Engineer: The target is a STAS domain-containing protein from Pseudoalteromonas, possibly just one domain of it: MEIVDLNFQFDKNNNRIVFNAECRLSSISQQKAVHSLLQYLSREHVSMFTLDMSVIEILDLSAELFIYQIVKLLKKNKDKCLIIRTNDQSYQQRKLIKNILKIDQNIQLEFV

The starting binder is this nanobody: EVQLAESGGGLVEPGGSLRLSCAASGRDFSLYNMGWGRQAPGKQRELVATITSNGNTFYVDSVKGRFTISRDNAKNTVYLQMNSLKPEDTAVYYCNAVAILDDDDISHSWGQGTQVTVSS

This is the structural model for those sequences.
């Protein structure tokens, strides 16, 4: 039996994705999970959705693209508000969030 | 750099109502997306209602239909009307403000919180 550790967790009950500190998503197993979650999100009608980025220390290009894909999918539904949980000390996160805010204006930030 | 002051918390019986107010100081209040978060004992703070600078409102499922967020830009104030309160709504409620002021920076703030207790 092979166990694959994902570098993020999806909490369906709270409509929340929690990213790990080392968030590298380029591997085949990570991309299968990414694809499955994007398909789920394309079908779901959720008023508020949380991206918890607060503990991210390392973020590869695949992880950045995944986050942008989530934002773009959620933007299509004007009934949705995106909550980004972040810390105020990460330059990479602030830059990414700034770019996300340019994509979608229905965003609220939860600084920890 | 907006500063936020919450008021209106208190003790109420289940099924009761409370109205929270958040007074904002600073310029450009009308540019801010505003929200209310809450933190129950032993839990992370969670946003439960938001209102955009354009007046669009959003709620988590657990409060939808019971809570109403509104804003008065002339008074620099955001409100949370809480009806049909349940013991599960017991928490410290925090006001939240976010805006991009110019392309260079994000302005954000939390208030100090107001306690809401729902118990018999």
């Amino acid at each position: 039996m092979e166990i694959v550790d994902l570098n993020f967790q999806f909490d369906k009950n709270n409509n929340r994705i929690v990213f790990n500190a080392e968030c590298r998503l380029s591997s085949i197993s990570q991309q299968k999970a990414v694809h499955s979650l994007l398909q789920y999100l394309s079908r779901e009608h959720v008023s508020m959705f949380t991206l918890d980025m607060s503990v991210i220390e390392i973020l590869d290009l695949s992880a950045e693209l995944f986050i942008y894909q989530i934002v773009k999918l959620l933007k299509k539904n004007k009934d949705k508000c995106l909550i980004i949980r972040t810390n105020d000390q990460s330059y990479q996160q602030r830059k990414l969030i700034k770019n996300i805010l340019k994509i979608d204006q229905n965003i609220q930030l939860e600084f920890v | 750099e907006v500063q936020l002051a919450e008021s209106g918390g208190g003790l109420v019986e289940p099924g009761g109502s409370l109205r929270l107010s958040c007074a904002a100081s600073g310029r450009d209040f009308s540019l801010y997306n505003m929200g209310w978060g809450r933190q129950a004992p032993g839990k992370q703070r969670e946003l439960v209602a938001t209102i955009t600078s354009n007046g669009n409102t959003f709620y988590v499922d657990s409060v939808k239909g019971r809570f109403t967020i509104s804003r008065d830009n002339a008074k620099n104030t955001v409100y949370l009307q809480m009806n049909s309160l349940k013991p599960e709504d017991t928490a410290v409620y925090y006001c939240n403000a976010v805006a991009i002021l110019d392309d260079d920076d994000i302005s954000h703030s939390w208030g100090q919180g107001t306690q809401v207790t729902v118990s018999s």

How does it sit?

Analyst: All structures and outcomes here are a model's predictions, plausible but unverified by measurement. Numbering is sequential along each chain, not by an antibody scheme.

The binder's CDR3 and framework lie against the target strand from Q108 to F111. Binder H108 hydrogen-bonds to target D88 and rests against F111, while binder I100 and I106 cover target L101. In CDR2, binder F58 nestles among target residues including M48, K80 and C81.

Engineer: What does Y59W do in CDR2?

Analyst: It ranks about level with the start, which remains the running best. The tyrosine only grazes target S47 and M48. Tryptophan hydrogen-bonds to S47 through its backbone, but binder K64 loses its bond to that serine, possibly an even trade.

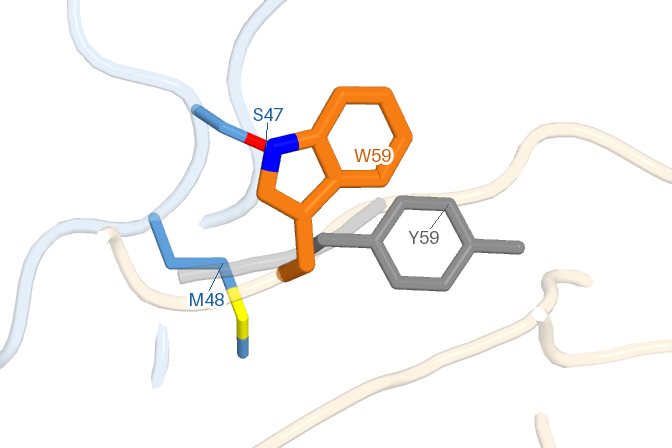
Y59W beside target S47 and M48, with the old side chain gray, the new one orange and target residues blue. Throughout, dashed lines are the polar contacts of just the one model drawn; some don't hold up in repeat predictions, and the text doesn't count them.

Engineer: And N33L+A97Y, in CDR1 and CDR3?

Analyst: The pair scores far below the start and is dropped. Binder N33 hydrogen-bonds to the backbone of target Q105 and I107, and binder A97 skims target Q108. The variant cannot be placed reliably. Leucine's side chain cannot make those bonds and tyrosine may be too bulky, but this step doesn't separate their effects.

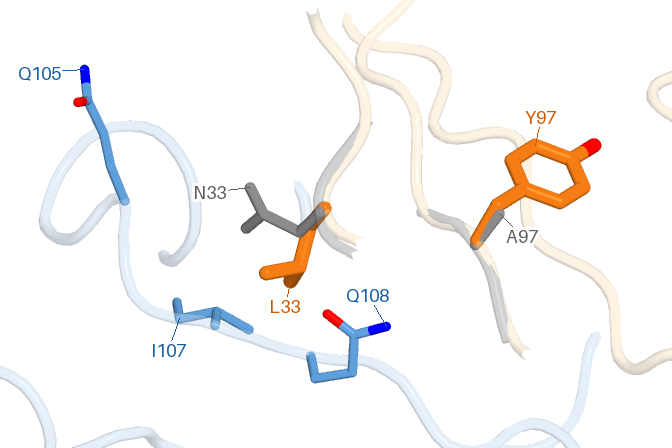
N33L+A97Y laid onto the earlier pose, with target Q105, I107 and Q108.

Engineer: How about H108N in CDR3?

Analyst: It ranks far worse, so histidine stays. The model finds no dependable binding arrangement. Asparagine is polar but shorter and ringless, so it probably cannot both reach target D88 and cover F111.

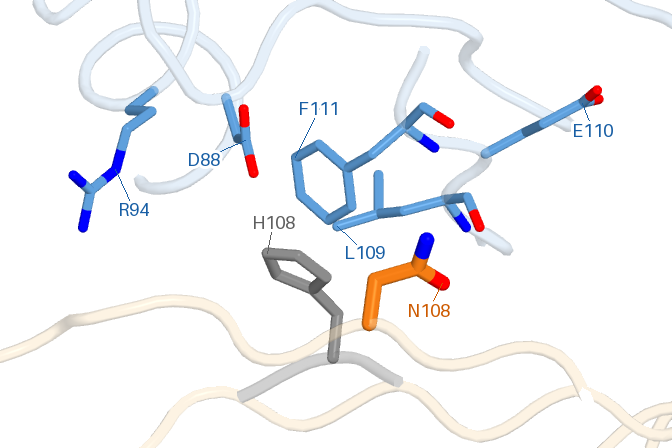
H108N with target D88, R94 and L109 to F111.

Engineer: What happens with N96Y, at the base of CDR3?

Analyst: The modelled interface improves, making this the running best. Asparagine hydrogen-bonds to target Q108, whereas tyrosine bonds to the backbone of target L109 and F111 and lies against L109 and E110. Its long, hydroxyl-tipped side chain seems suited to this strand. Elsewhere, some contacts lapse, while binder E46 gains a salt bridge to target R16.

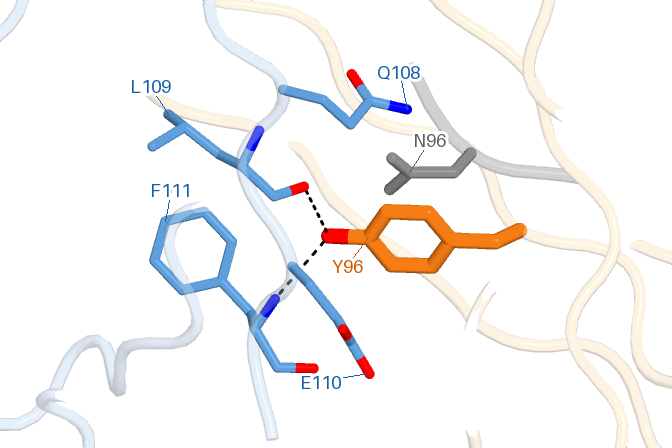
N96Y along target Q108 to F111.

Engineer: On that background, what about H108D?

Analyst: Predicted affinity decreases sharply, and the edit is discarded. Histidine touches target D88 and F111, whereas the variant has no trustworthy pose. Aspartate might repel D88, but neutral asparagine also fares badly, so charge is unlikely to be the whole explanation.

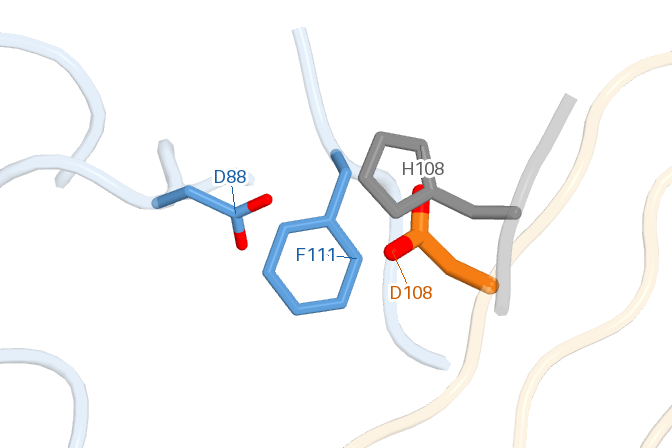
H108D with target D88 and F111.

Engineer: And Y96K?

Analyst: It greatly underperforms the running best in silico, so tyrosine stays. Lysine still bonds to the backbone of target L109, but gives up the F111 bond and the ring's packing. The binder shifts and loses its salt bridge to target R16. Length alone apparently cannot replace the ring and hydroxyl.

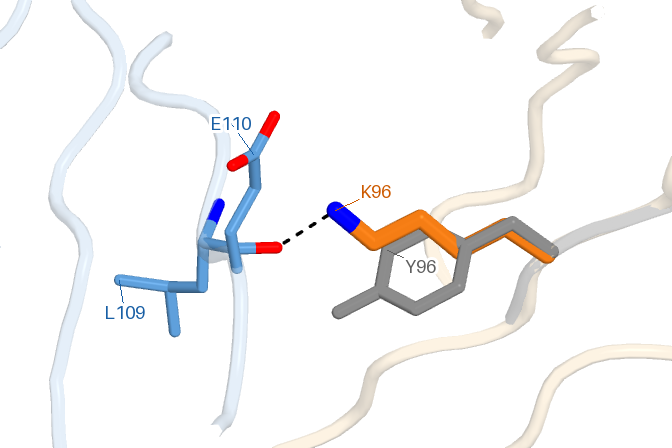
Y96K near target L109 and E110, with the old binder laid onto the new pose.

Engineer: How does H108Q fare?

Analyst: The modelled interface deteriorates badly, and histidine is kept. Again the binder's placement is uncertain. Glutamine has roughly histidine's reach and can donate a hydrogen bond, which suggests that the flat, rigid ring also matters between target D88 and F111.

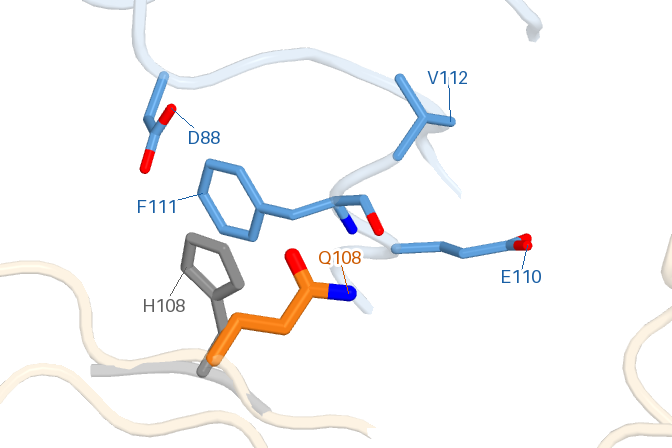
H108Q laid onto the earlier pose, with target D88, E110, F111 and V112.

Engineer: What does F58Y do in CDR2?

Analyst: It scores above the running best and is carried forward with N96Y. Phenylalanine at this stage touches target K80 and C81, and tyrosine also reaches M48. Fuller coverage of that patch may explain the gain.

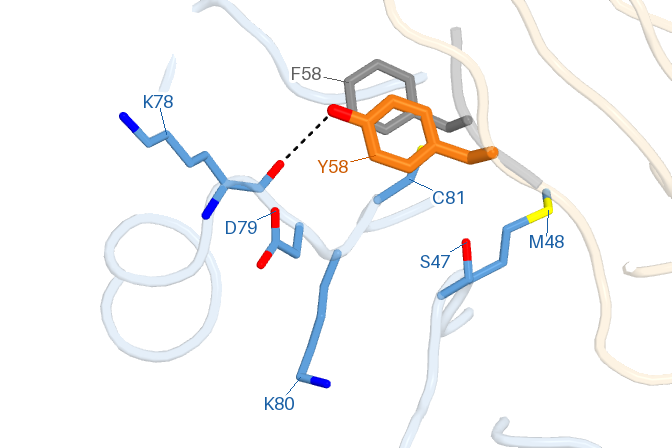
F58Y among target S47, M48 and K78 to C81.

Engineer: And I100F in CDR3?

Analyst: It ranks worse, so isoleucine stays. Both side chains lie against target L101 and L109, so the contacts don't explain the drop. Perhaps the larger, stiffer ring fits less comfortably against these leucines.

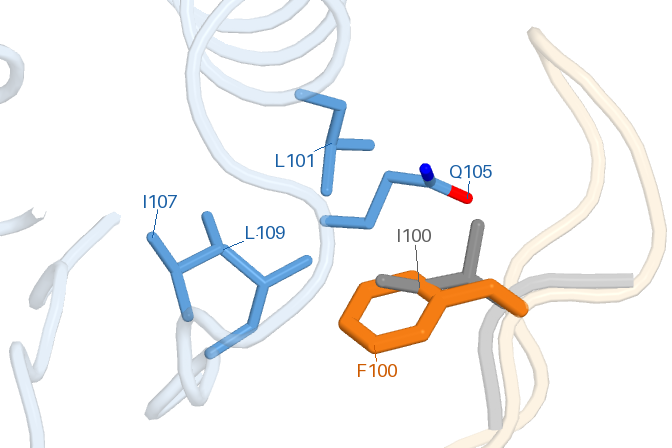
I100F with target L101, Q105, I107 and L109.

Engineer: What about T52L+Y59N, both in CDR2?

Analyst: The pair outperforms the running best in silico and joins F58Y and N96Y. Binder T52 has no persistent contact by now, whereas leucine settles against target N106. Binder position 59 keeps its backbone hydrogen bond to target S47, which needs no particular side chain.

Nearby, binder M34 and T50 gain hydrogen bonds to target Q108, and binder N33 switches from that glutamine to the backbone of target I107, while some packing elsewhere lapses. The leucine contact and the rearranged bonds may both help, but neither edit can be credited alone.

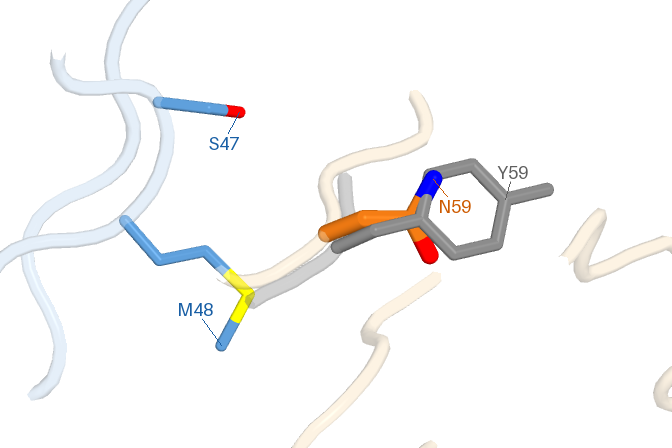
Y59N beside target S47 and M48.

Engineer: What happens with Y58H?

Analyst: Predicted affinity decreases, and tyrosine remains. In the running best, it spans target M48, D79, K80 and C81 and hydrogen-bonds to the backbone of K78. Histidine keeps only M48 and C81, probably because its smaller ring falls short of the loop from K78 to K80.

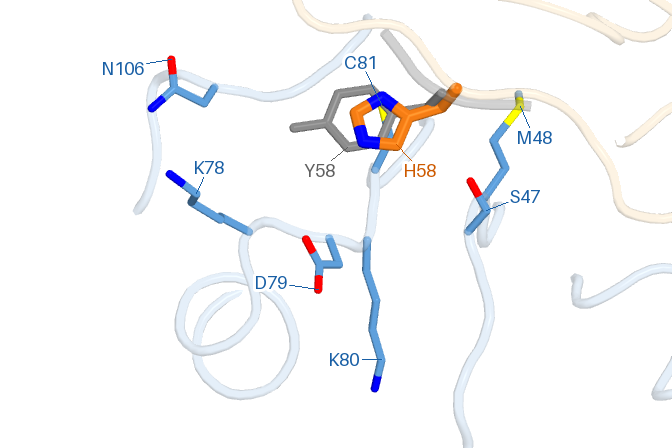
Y58H with target S47, M48, K78 to C81 and N106.

Engineer: And D104E in CDR3?

Analyst: The ranking is essentially unchanged, so the running best keeps aspartate. Either acid forms a salt bridge with target K98, and glutamate's extra length seems to add nothing.

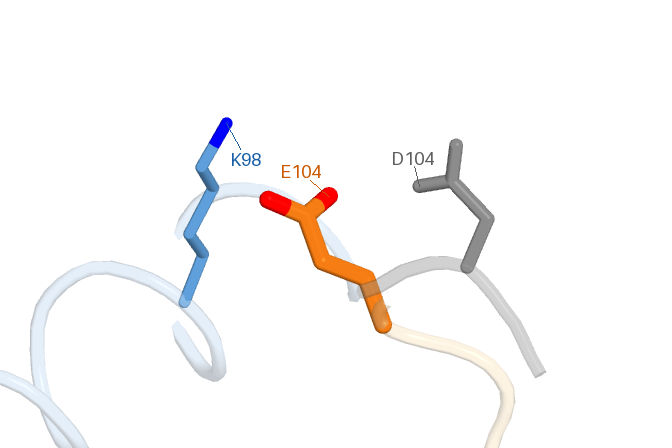
D104E beside target K98.

Engineer: How about I106P, further along that loop?

Analyst: It scores below the running best and is dropped. Isoleucine now rests on target F111, and proline touches both F111 and L109, so lost contacts don't account for this. Proline restricts the backbone and lacks an amide hydrogen, which might disturb the shape of CDR3.

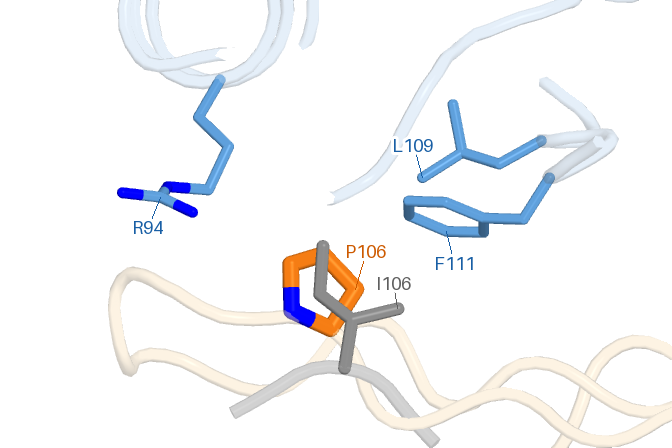
I106P with target R94, L109 and F111.

Engineer: What does H108M do?

Analyst: It ranks far worse, leaving histidine in place. Methionine still lies against target F111 but loses the hydrogen bond to D88. Elsewhere, hydrogen bonds to target N106 and K78 also disappear. Hydrophobic contact alone seems insufficient, and together with the polar replacements this suggests that the site needs a ring and a hydrogen bond donor in one side chain.

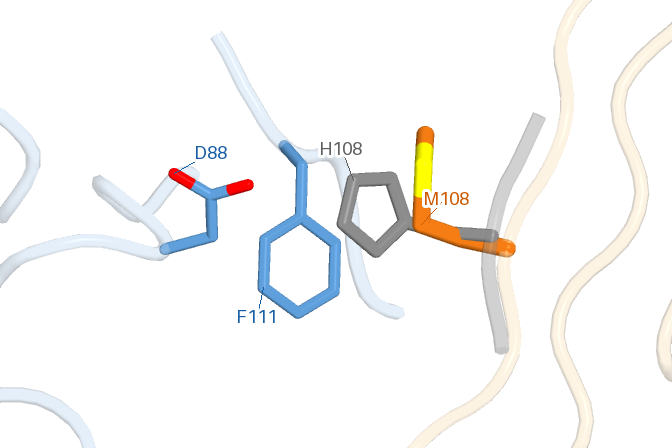
H108M with target D88 and F111.

Engineer: And Y58V?

Analyst: The modelled interface deteriorates severely, so tyrosine stays. Like histidine, valine touches only target M48 and C81, giving up the loop from K78 to K80. Binder N59 also loses its backbone bond to target S47. That loss, and having no ring at all, may explain why the drop is larger than with histidine.

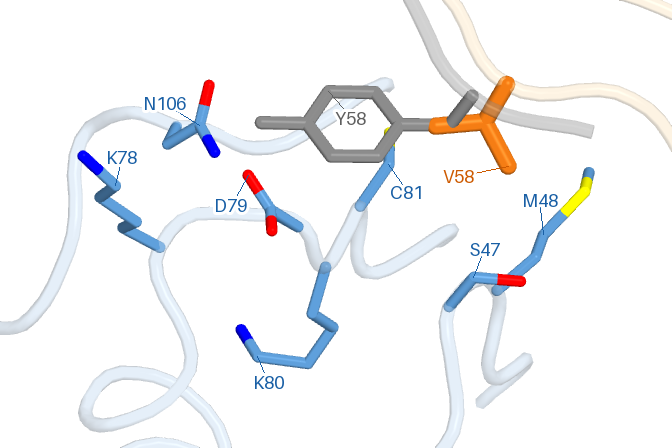
Y58V with target S47, M48, K78 to C81 and N106.

Engineer: What about D103N in CDR3?

Analyst: Predicted affinity holds about steady, and the edit is not adopted. Neither residue makes a lasting contact with the target. The neighbouring binder D104 loses its salt bridge to target K98 at no evident cost, hinting that this bridge contributes little.

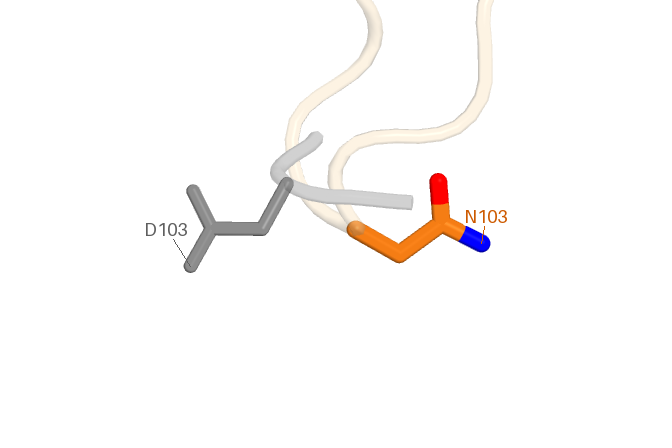
D103N with the old binder laid onto the new pose and no target residue close enough to draw.

Engineer: How does T50I fare in CDR2?

Analyst: It underperforms the running best in silico and is set aside. Threonine hydrogen-bonds to target Q108, while isoleucine, lacking the hydroxyl, instead presses against target M48, I83 and Q108. Polar links from binder R45, E46 and N54 to target R85, R16 and N106, respectively, also vanish. The added packing apparently doesn't repay those losses.

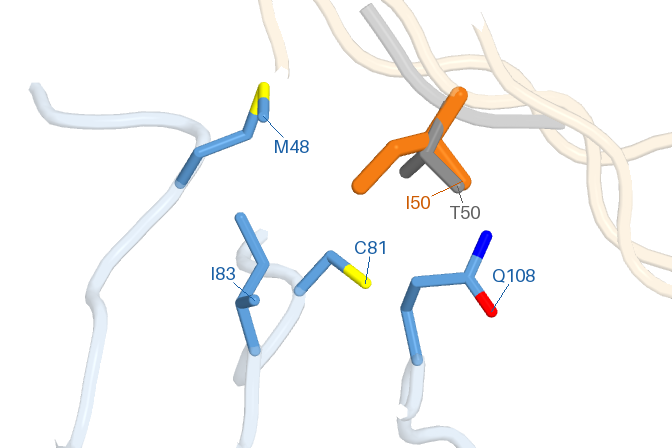
T50I with target M48, C81, I83 and Q108.

Engineer: Which design comes out on top?

Analyst: The one carrying T52L+F58Y+Y59N+N96Y, which ranks far better than the start. Its sequence is: EVQLAESGGGLVEPGGSLRLSCAASGRDFSLYNMGWGRQAPGKQRELVATILSNGNTYNVDSVKGRFTISRDNAKNTVYLQMNSLKPEDTAVYYCYAVAILDDDDISHSWGQGTQVTVSS

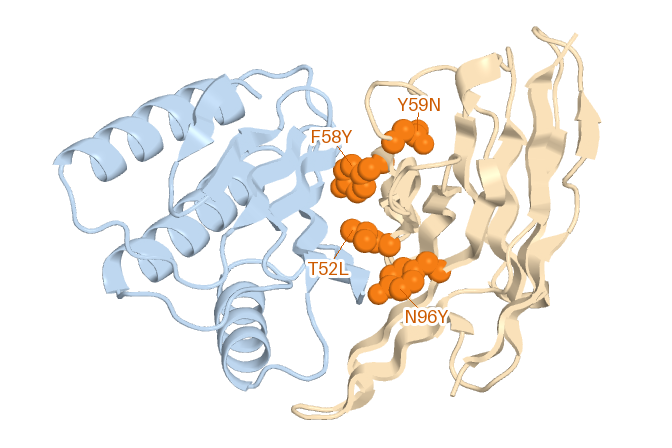
The whole final complex, with the target pale blue, the binder pale orange and the side chains that differ from the start as orange spheres.

Engineer: So what does this target want from a binder?

Analyst: The predictions favor rings that both pack and hydrogen-bond at three binder positions. H108 links target D88 and F111, Y96 lies along target L109 to F111 and bonds to that backbone, and Y58 covers target M48 and C81 while reaching the loop from K78 to K80.

Around them, the model prefers a small hydroxyl side chain at binder position 50 for target Q108, and isoleucine at binder positions 100 and 106. Binder L52 and N59 are favored as a pair. Binder position 59 tolerates quite different side chains, and binder positions 103 and 104 accept conservative edits without gain.

The predictions argue against replacing binder H108, shrinking Y58 or putting lysine at 96. They also disfavor phenylalanine at 100, proline at 106, the N33L+A97Y pair, and trading the hydrogen bond of binder T50 for extra hydrophobic contact.